Tuning an antibody against a phospholipid transport protein

The surface this antibody covers is mostly helical, with leucine, valine and methionine side chains lying among polar and charged ones. It belongs to the phospholipid transport system transporter-binding protein of Atopomonas.

Target sequence: MAAASLQGSLLKLSGVLDHRSVVAVRQEAERLLRDAGQAVVVDCSGVEKSNSVGLSLLLVLKRAAAARQQTLRIQGLPHDLQQMAQVTELTELLV

Starting antibody Fv: VH: EVQLVESGGGLIQPGGSLRLSCAASGLTISDGATSWVRQAPGKGLEWVSVLFDDGSTYYAGSVKGRFTISRDNSKNTLYLQMNSLRAEDTAVYYCARRLPRENSDVWGQGTTVTVSS VL: DIQMTQSPSSLSASVGDRVTITCRASQSVDIFLNWYQQKPGKAPKLLIYAADLLASGVPSRFSGSGSGTDFTLTISSLQPEDFATYYCQQIDGGAQRTFGPGTKVDIK

Here is the predicted structure of the unmutated complex.
């Protein structure tokens, strides 16, 4: 089961991110961003499996953070998502 | 000062070969994905090929088996070897690259290939 | 292969008009859709990537929307420098990078 949780400014994503889980995870992650500090780290190391929906989620979170003048860095992106980000040229996610 | 400059276009008979070059400055070809895109006279854009930083390559179906994308890192140059040219390959050929950290792209000015009897 | 269509193929508009251009993919490309602007005699320029993110230096009158198969480029108040041809491009999966046929925006 996919989930989002917040510890300070570390927003942790976990589980399987796909079309079935992403709506709930996005809603929770966006809510958690409101409580995070100015410098947010999204940790994807707990993501077991994902597809292009995971990249869409991360882009939405990056936009939401920017709208709130928060900085957002992504870490622990699974290899498959890294490959997908490269081939779709969304490499801003691969910092 | 990021720039791509294409060269090597010209007039060629059907069945002939040409090699296009795309010289880069202000960026390193091997650090990202660089594409060839073409545009026939009065027509829209057609993607031709891409070379990724890891060396993997992909081609449009219309050119697969006839065209080869490659690079020479010491010259910071991308190439498109075009063999078995056909009239429908007549186009302006652009090289293009995303600049993700700058949220932008860069294209060359294009080089013209004309395939005509 | 994924086929891309655009509508309309051309339009005439006046400075200040709101312009909407649509792009449709034959199968889902998720958010992996770019928009480009091309002026006569010039190379194309990236306007929008990932369906709705503006490229650097692109005026805020440009916006993109959509996901899956249906996408829209909107110019909220057309300016003289916006008369150009606009192309969508899908890059889902990275192995094929299909452009739409283009939409020409002309001065009325």
């Amino acid at each position: 089961m996919a989930a989002a949780s917040l510890q300070g400014s570390l927003l942790k994503l976990s589980g399987v991110l796909d079309h079935r889980s992403v709506v709930a995870v996005r809603q929770e992650a966006e809510r958690l961003l409101r409580d995070a500090g100015q410098a947010v780290v999204v940790d994807c190391s707990g993501v077991e499996k994902s597809n292009s929906v995971g990249l869409s989620l991360l882009l939405v979170l990056k936009r939401a953070a920017a709208a709130r003048q928060q900085t957002l860095r992504i870490q622990g992106l699974p290899h498959d998502l890294q490959q997908m980000a490269q081939v779709t040229e969304l490499t801003e996610l691969l910092v | 000062e990021v720039q791509l400059v294409e060269s090597g276009g010209g007039l060629i008979q059907p069945g002939g070969s040409l090699r296009l070059s795309c010289a880069a400055s202000g960026l390193t070809i091997s650090d990202g994905a660089t594409s060839w895109v073409r545009q026939a006279p009065g027509k829209g854009l057609e993607w031709v090929s891409v070379l990724f930083d890891d060396g993997s390559t992909y081609y449009a179906g219309s050119v697969k088996g006839r065209f080869t994308i490659s690079r020479d890192n010491s010259k910071n140059t991308l190439y498109l070897q075009m063999n078995s040219l056909r009239a429908e390959d007549t186009a302006v050929y652009y090289c293009a690259r995303r600049l993700p950290r700058e949220n932008s792209d860069v294209w060359g000015q294009g080089t013209t290939v004309t395939v005509s009897s | 292969d994924i086929q891309m269509t655009q509508s309309p193929s051309s339009l005439s508009a006046s400075v200040g008009d709101r312009v909407t251009i649509t792009c449709r993919a034959s199968q889902s490309v998720d958010i992996f859709l770019n928009w480009y602007q091309q002026k006569p005699g010039k190379a194309p320029k990236l306007l929008i990537y990932a369906a709705d993110l503006l490229a650097s230096g692109v005026p805020s009158r440009f916006s993109g929307s959509g996901s899956g198969t249906d996408f829209t480029l909107t110019i909220s108040s057309l300016q003289p420098e916006d008369f150009a041809t606009y192309y969508c491009q899908q890059i889902d999966g990275g192995a094929q990078r299909t452009f739409g046929p283009g939409t020409k925006v002309d001065i009325k």

Every structure and outcome here is a model's prediction, with no experiment behind it. Antibody residues are marked HC (heavy chain) or LC (light chain) and numbered sequentially along each chain; unmarked residues are the target's. Each mutant is made from the template, the best design so far.

The first mutant is HC R101F with LC D30L/A50Q. HC R101 has no stable contact, LC D30 hydrogen-bonds to S52, and LC A50 makes a backbone hydrogen bond with R63. The predicted effect is that binding gets much weaker. The model cannot place this mutant reliably, so contacts offer no explanation.

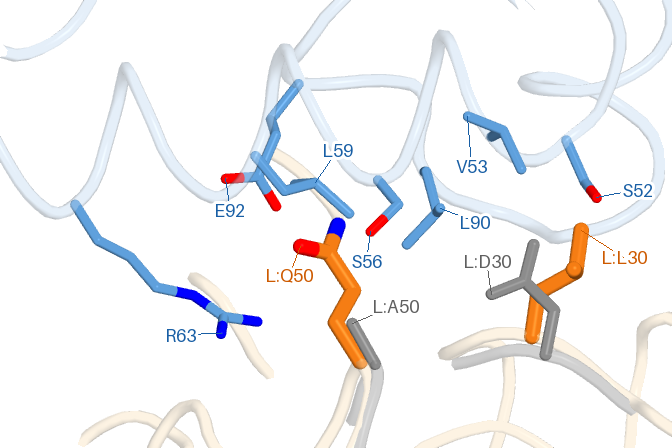
LC A50Q/D30L on the earlier pose near S52 and R63, with old side chains gray, new ones orange and target residues blue. Only one of the repeated predictions is pictured each time, with dashes for its possible hydrogen bonds; a bond that most other predictions lack is treated as absent in the text.

LC Y49Q/G94L replaces a framework tyrosine hydrogen-bonded to E92 and a glycine that grazes V87. Set against the template, this mutant is a weaker predicted binder. Its placement is uncertain, though a shorter glutamine might not reach E92.

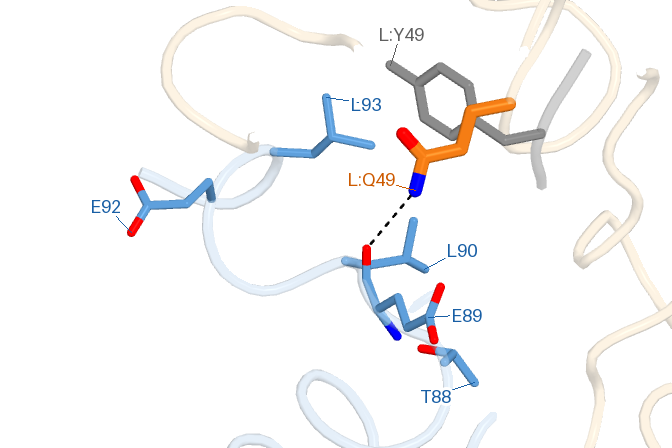
LC Y49Q near E89, E92 and L93.

LC D30E/G94N lengthens the acid bonded to S52 and changes the same glycine beside V87. In summary, the change is computed to be about neutral, and the template stays. Glutamate keeps the S52 bond, suggesting that either acid fits. LC N94 finds no lasting partner, and LC Y49 loses its bond to E92.

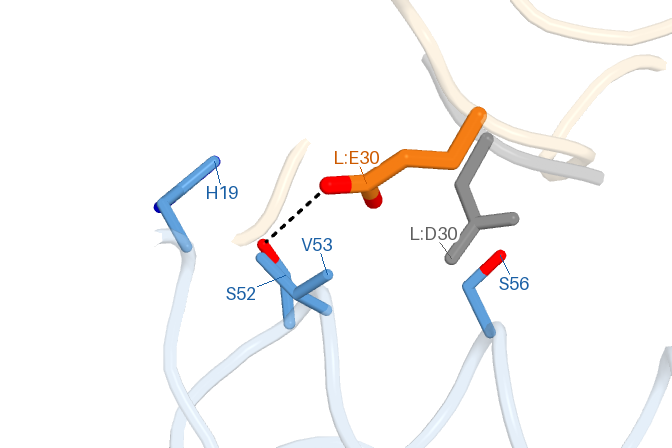
LC D30E near S52 and V53, with the old binder laid onto the new pose.

HC D53S with LC G93L alters residues that only brush the target, the first at Q86 and the second at V87 and T88. Note that predicted affinity improves, making this the template. LC L93 rests against M84, while HC S53 makes no steady contact. HC A33 now meets E89, and HC P100 meets E92. Covering a greasy methionine with leucine plausibly helps, although neither mutation is tested alone.

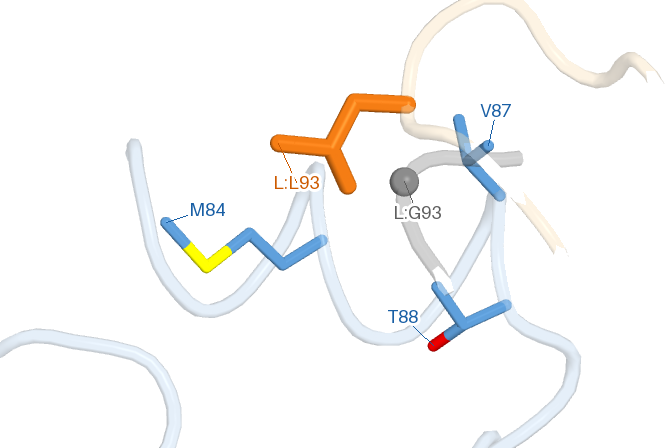
LC G93L beside M84, V87 and T88.

LC F32M/I91L changes the middle of the interface, where LC F32 touches S52, L55, M84, T88 and L90, and LC I91 touches T88. Per the model, the pair probably impairs recognition severely. Methionine misses M84 and L90, while leucine still reaches T88. Thinner packing or altered side-chain branching could be responsible.

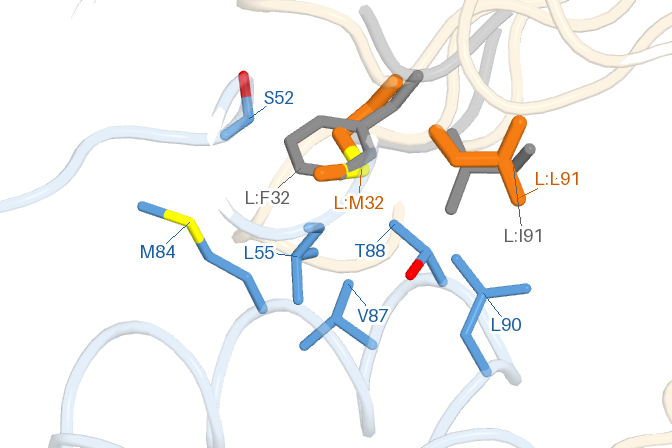
LC F32M/I91L among L55, M84, T88 and L90.

HC P100Y with LC F32E replaces the proline against E92 and that same phenylalanine. Against the template, the predicted advantage goes to the template by a wide margin. No dependable pose emerges, but burying a carboxylate among L55, M84 and L90 would probably be costly.

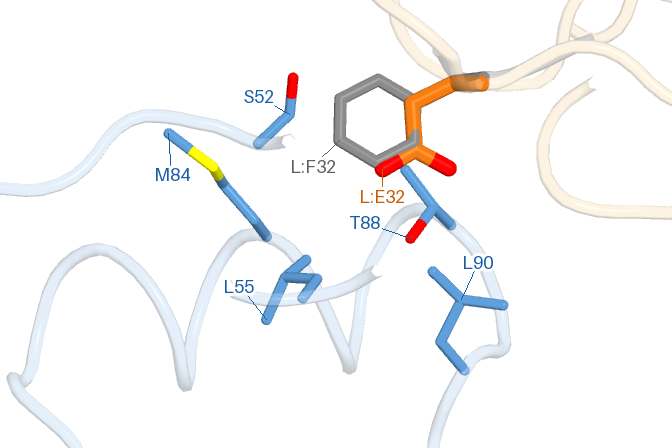
LC F32E on the earlier pose, near L55, M84 and L90.

LC F32M/R97M changes the phenylalanine along with an arginine that bonds to the V87 backbone and forms a salt bridge with E89. The expected effect is that binding gets far weaker. The antibody shifts, LC M32 lacks the M84 contact, and LC M97 merely leans on V87. Methionine cannot supply arginine's polar interactions, which may explain part of the loss.

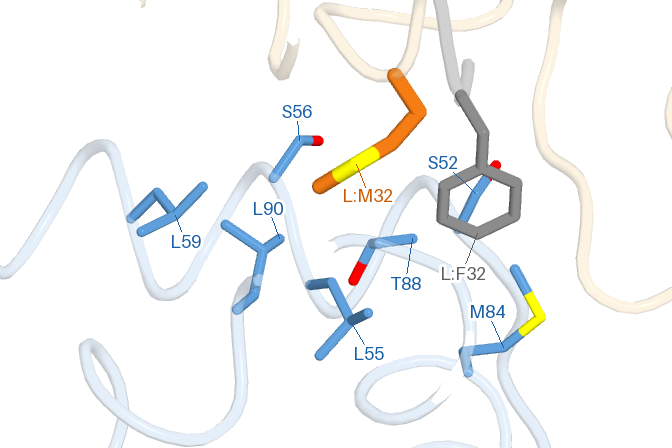
LC F32M near S52, L55, S56, T88 and L90.

In LC I31S/A51F, the original isoleucine lies against S52 and S56, and the alanine has no regular partner. Compared with the template, this mutant is a stronger predicted binder and replaces it. LC F51 reaches H19, V53 and S56, and LC S31 makes a backbone hydrogen bond with S52. The pose shifts, giving HC R101 a salt bridge to E92 while LC R97 loses its bridge to E89. The ring plausibly helps by covering unused surface.

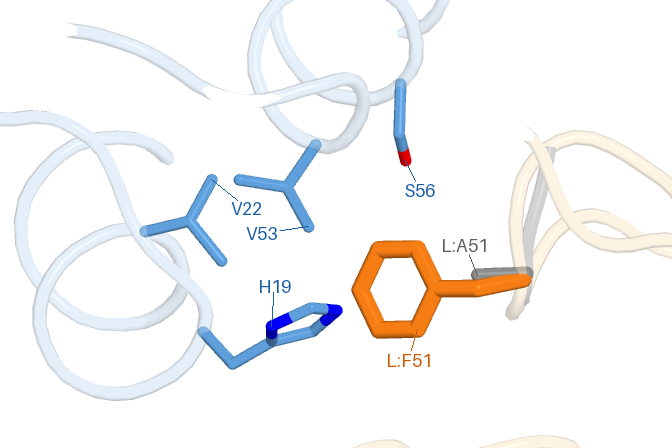
LC A51F near H19, V53 and S56, with the old binder laid onto the new pose.

Next comes HC F52R/R101S with LC V29M. HC F52 sits against V87, HC R101 pairs with E92, and LC V29 has no stable contact. In sum, the prediction is a setback. HC R52 and HC S101 only skim the target, and LC M29 remains unengaged. Losing the aromatic cover over V87 is a plausible cost.

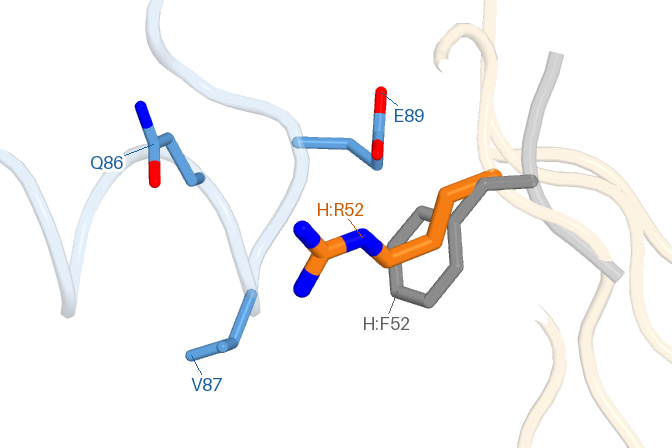
HC F52R beside Q86, V87 and E89.

LC F51A/I91Q exchanges the ring on H19, V53 and S56 and the isoleucine on T88. Note that modelled affinity falls sharply. There is no trustworthy pose, but both mutations remove nonpolar surface that the template uses for packing.

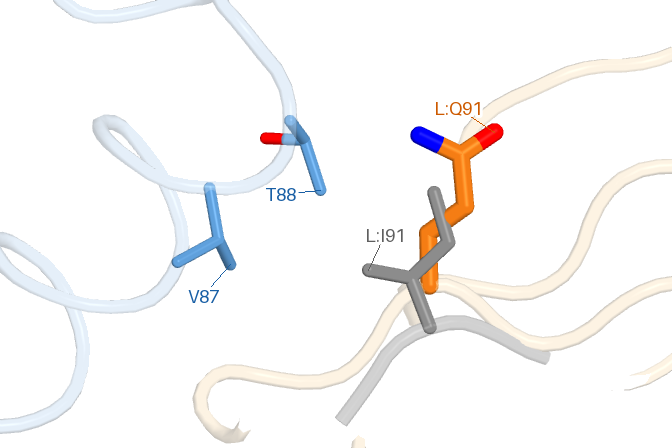
LC I91Q on the earlier pose, beside V87 and T88.

HC N103R with LC F51A changes an asparagine hydrogen-bonded to R63, plus the same ring. According to the model, this probably impairs recognition. The pose moves, LC A51 holds nothing, and HC R103 puts positive charge near R63. Repulsion and lost packing may both contribute.

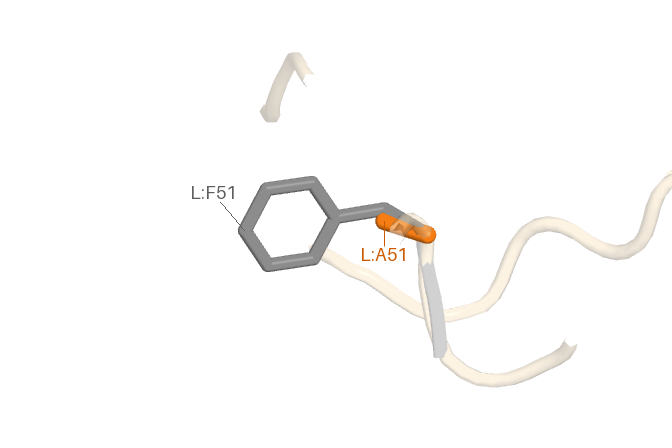
LC F51A, with the old binder laid onto the new pose and no target residue near enough to draw.

HC R101S with LC V29M/F32M revisits the arginine paired with E92, the unengaged valine and the central phenylalanine. In predicted binding, the advantage goes to the mutant, which becomes the template. HC S101 makes a backbone hydrogen bond with E92, LC M32 touches L55, M84 and T88, and LC M29 still has no partner. LC A50 gains a backbone bond with S56.

All three mutations appeared in losing mutants, so a failed combination does not condemn each member. Suspicion moves toward their former companions, HC F52R, LC I91L and LC R97M, although the template has also changed since LC F32M was last tried.

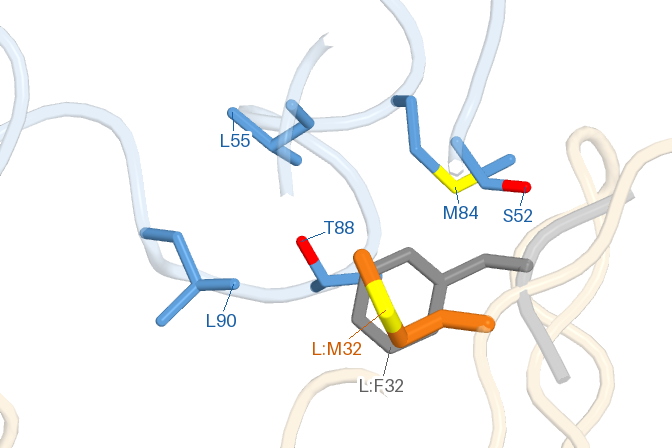
LC F32M among L55, M84 and T88.

LC M32L/D52N replaces that central methionine and an aspartate salt-bridged to R26. The predicted effect is that binding gets neither clearly stronger nor weaker, so the template stays. Leucine touches S52 and T88, while asparagine only grazes R26, S56 and V60. The R26 bridge appears dispensable here.

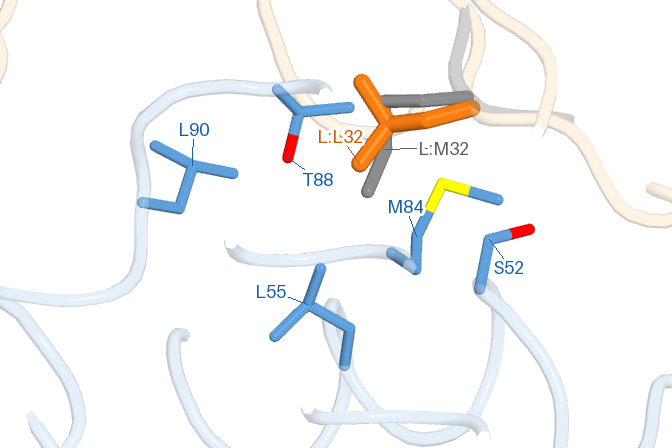
LC M32L near S52, L55, M84 and T88.

In HC R98Y with LC D30H/D92W, the old arginine brushes T88 and L90, LC D30 rests on N51, and LC D92 skims V87. Set against the template, this mutant is a far weaker predicted binder. It has no reliable placement, leaving open whether the bulky rings or the lost charges matter.

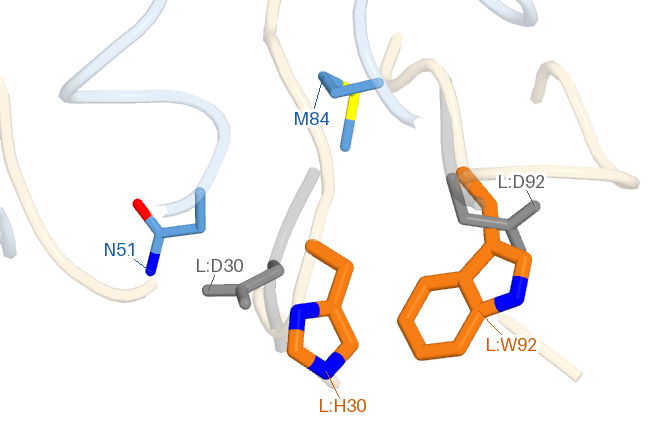
LC D30H/D92W on the earlier pose, near N51 and M84.

LC D30S/D92M gives those aspartates, beside N51 and V87, nonaromatic replacements. In summary, it is a large computed setback. LC S30 only grazes M84, LC M92 still skims V87, and LC A95 loses contact with V87. These modest changes hardly explain the drop; perhaps the acids support the loops' shapes.

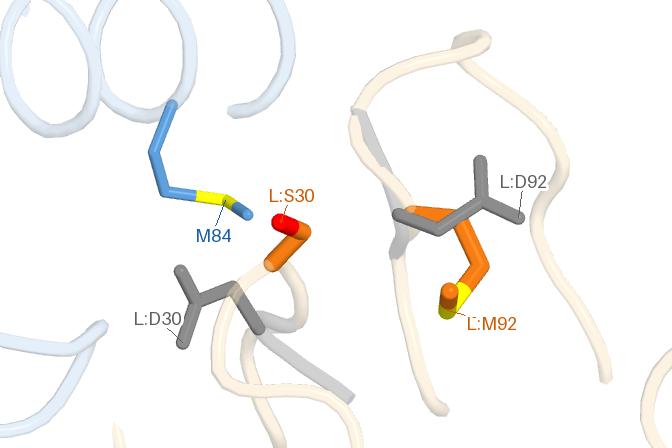
LC D30S/D92M near M84, with the old binder laid onto the new pose.

LC D92W/R97V changes the aspartate near V87 and the arginine bonded to the V87 backbone. Note that predicted affinity weakens greatly. The pose is unresolved, though valine's side chain cannot donate that hydrogen bond.

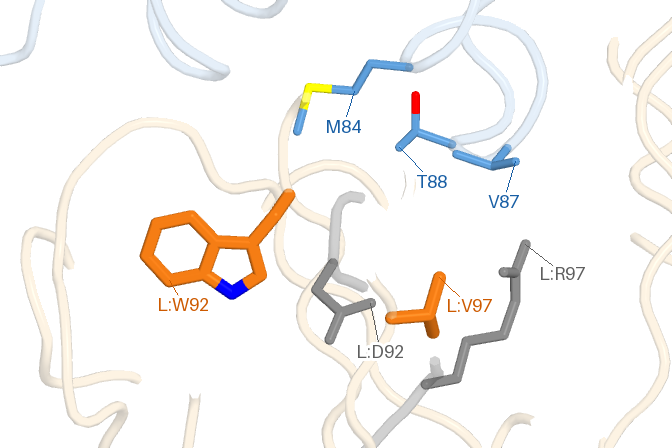
LC D92W/R97V near M84, V87 and T88.

HC A33D with LC D30Y replaces an alanine against E89 and the aspartate against N51. Per the model, recognition probably suffers badly. HC D33 makes a backbone hydrogen bond with E89 but brings like charges together. LC Y30 lies on D80, and the bond between HC S101 and E92 disappears. Repulsion and rearranged contacts may share the blame.

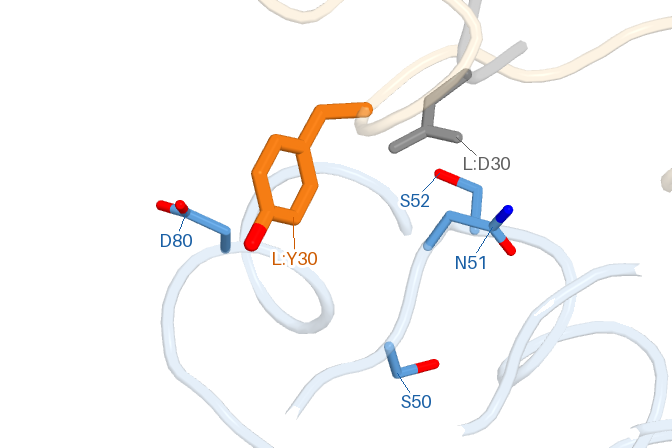
LC D30Y near N51, S52 and D80.

The best design overall carries HC D53S/R101S and LC V29M/I31S/F32M/A51F/G93L. It is predicted to bind far better than the start, with a confidently modelled interface.

Final sequence: VH: EVQLVESGGGLIQPGGSLRLSCAASGLTISDGATSWVRQAPGKGLEWVSVLFSDGSTYYAGSVKGRFTISRDNSKNTLYLQMNSLRAEDTAVYYCARRLPSENSDVWGQGTTVTVSS VL: DIQMTQSPSSLSASVGDRVTITCRASQSMDSMLNWYQQKPGKAPKLLIYAFDLLASGVPSRFSGSGSGTDFTLTISSLQPEDFATYYCQQIDLGAQRTFGPGTKVDIK

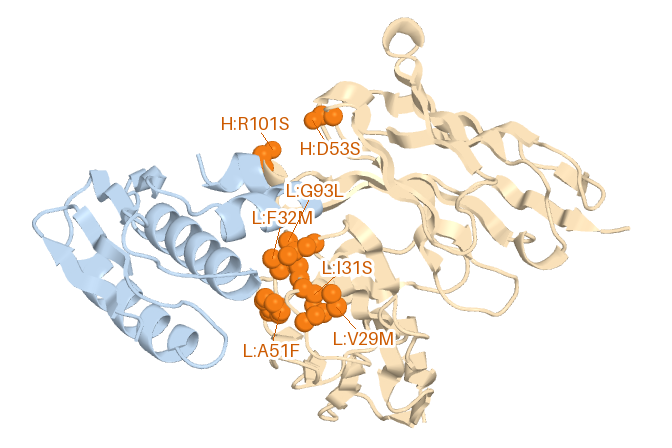
The final complex, with target pale blue, binder pale orange and side chains that differ from the start as orange spheres.

The predictions favor nonpolar cover over two neighboring patches, though each preference is inferred from combined mutations. Around L55, M84, V87 and T88, they favor LC L93, LC I91, HC F52 and a hydrophobic residue at LC 32, where methionine, leucine and phenylalanine each serve in some setting. Along the helix from S52 to R63, they favor the ring of LC F51, supported by a small LC S31 and a nonpolar LC L53.

Among polar residues, they favor LC R97 bonding to the V87 backbone, an acid at LC 30 and aspartate at LC 92, while the salt bridges to R26 and E92 seem negotiable. They argue against charged or polar replacements at the central packing positions, an acid beside E89 and a base beside R63.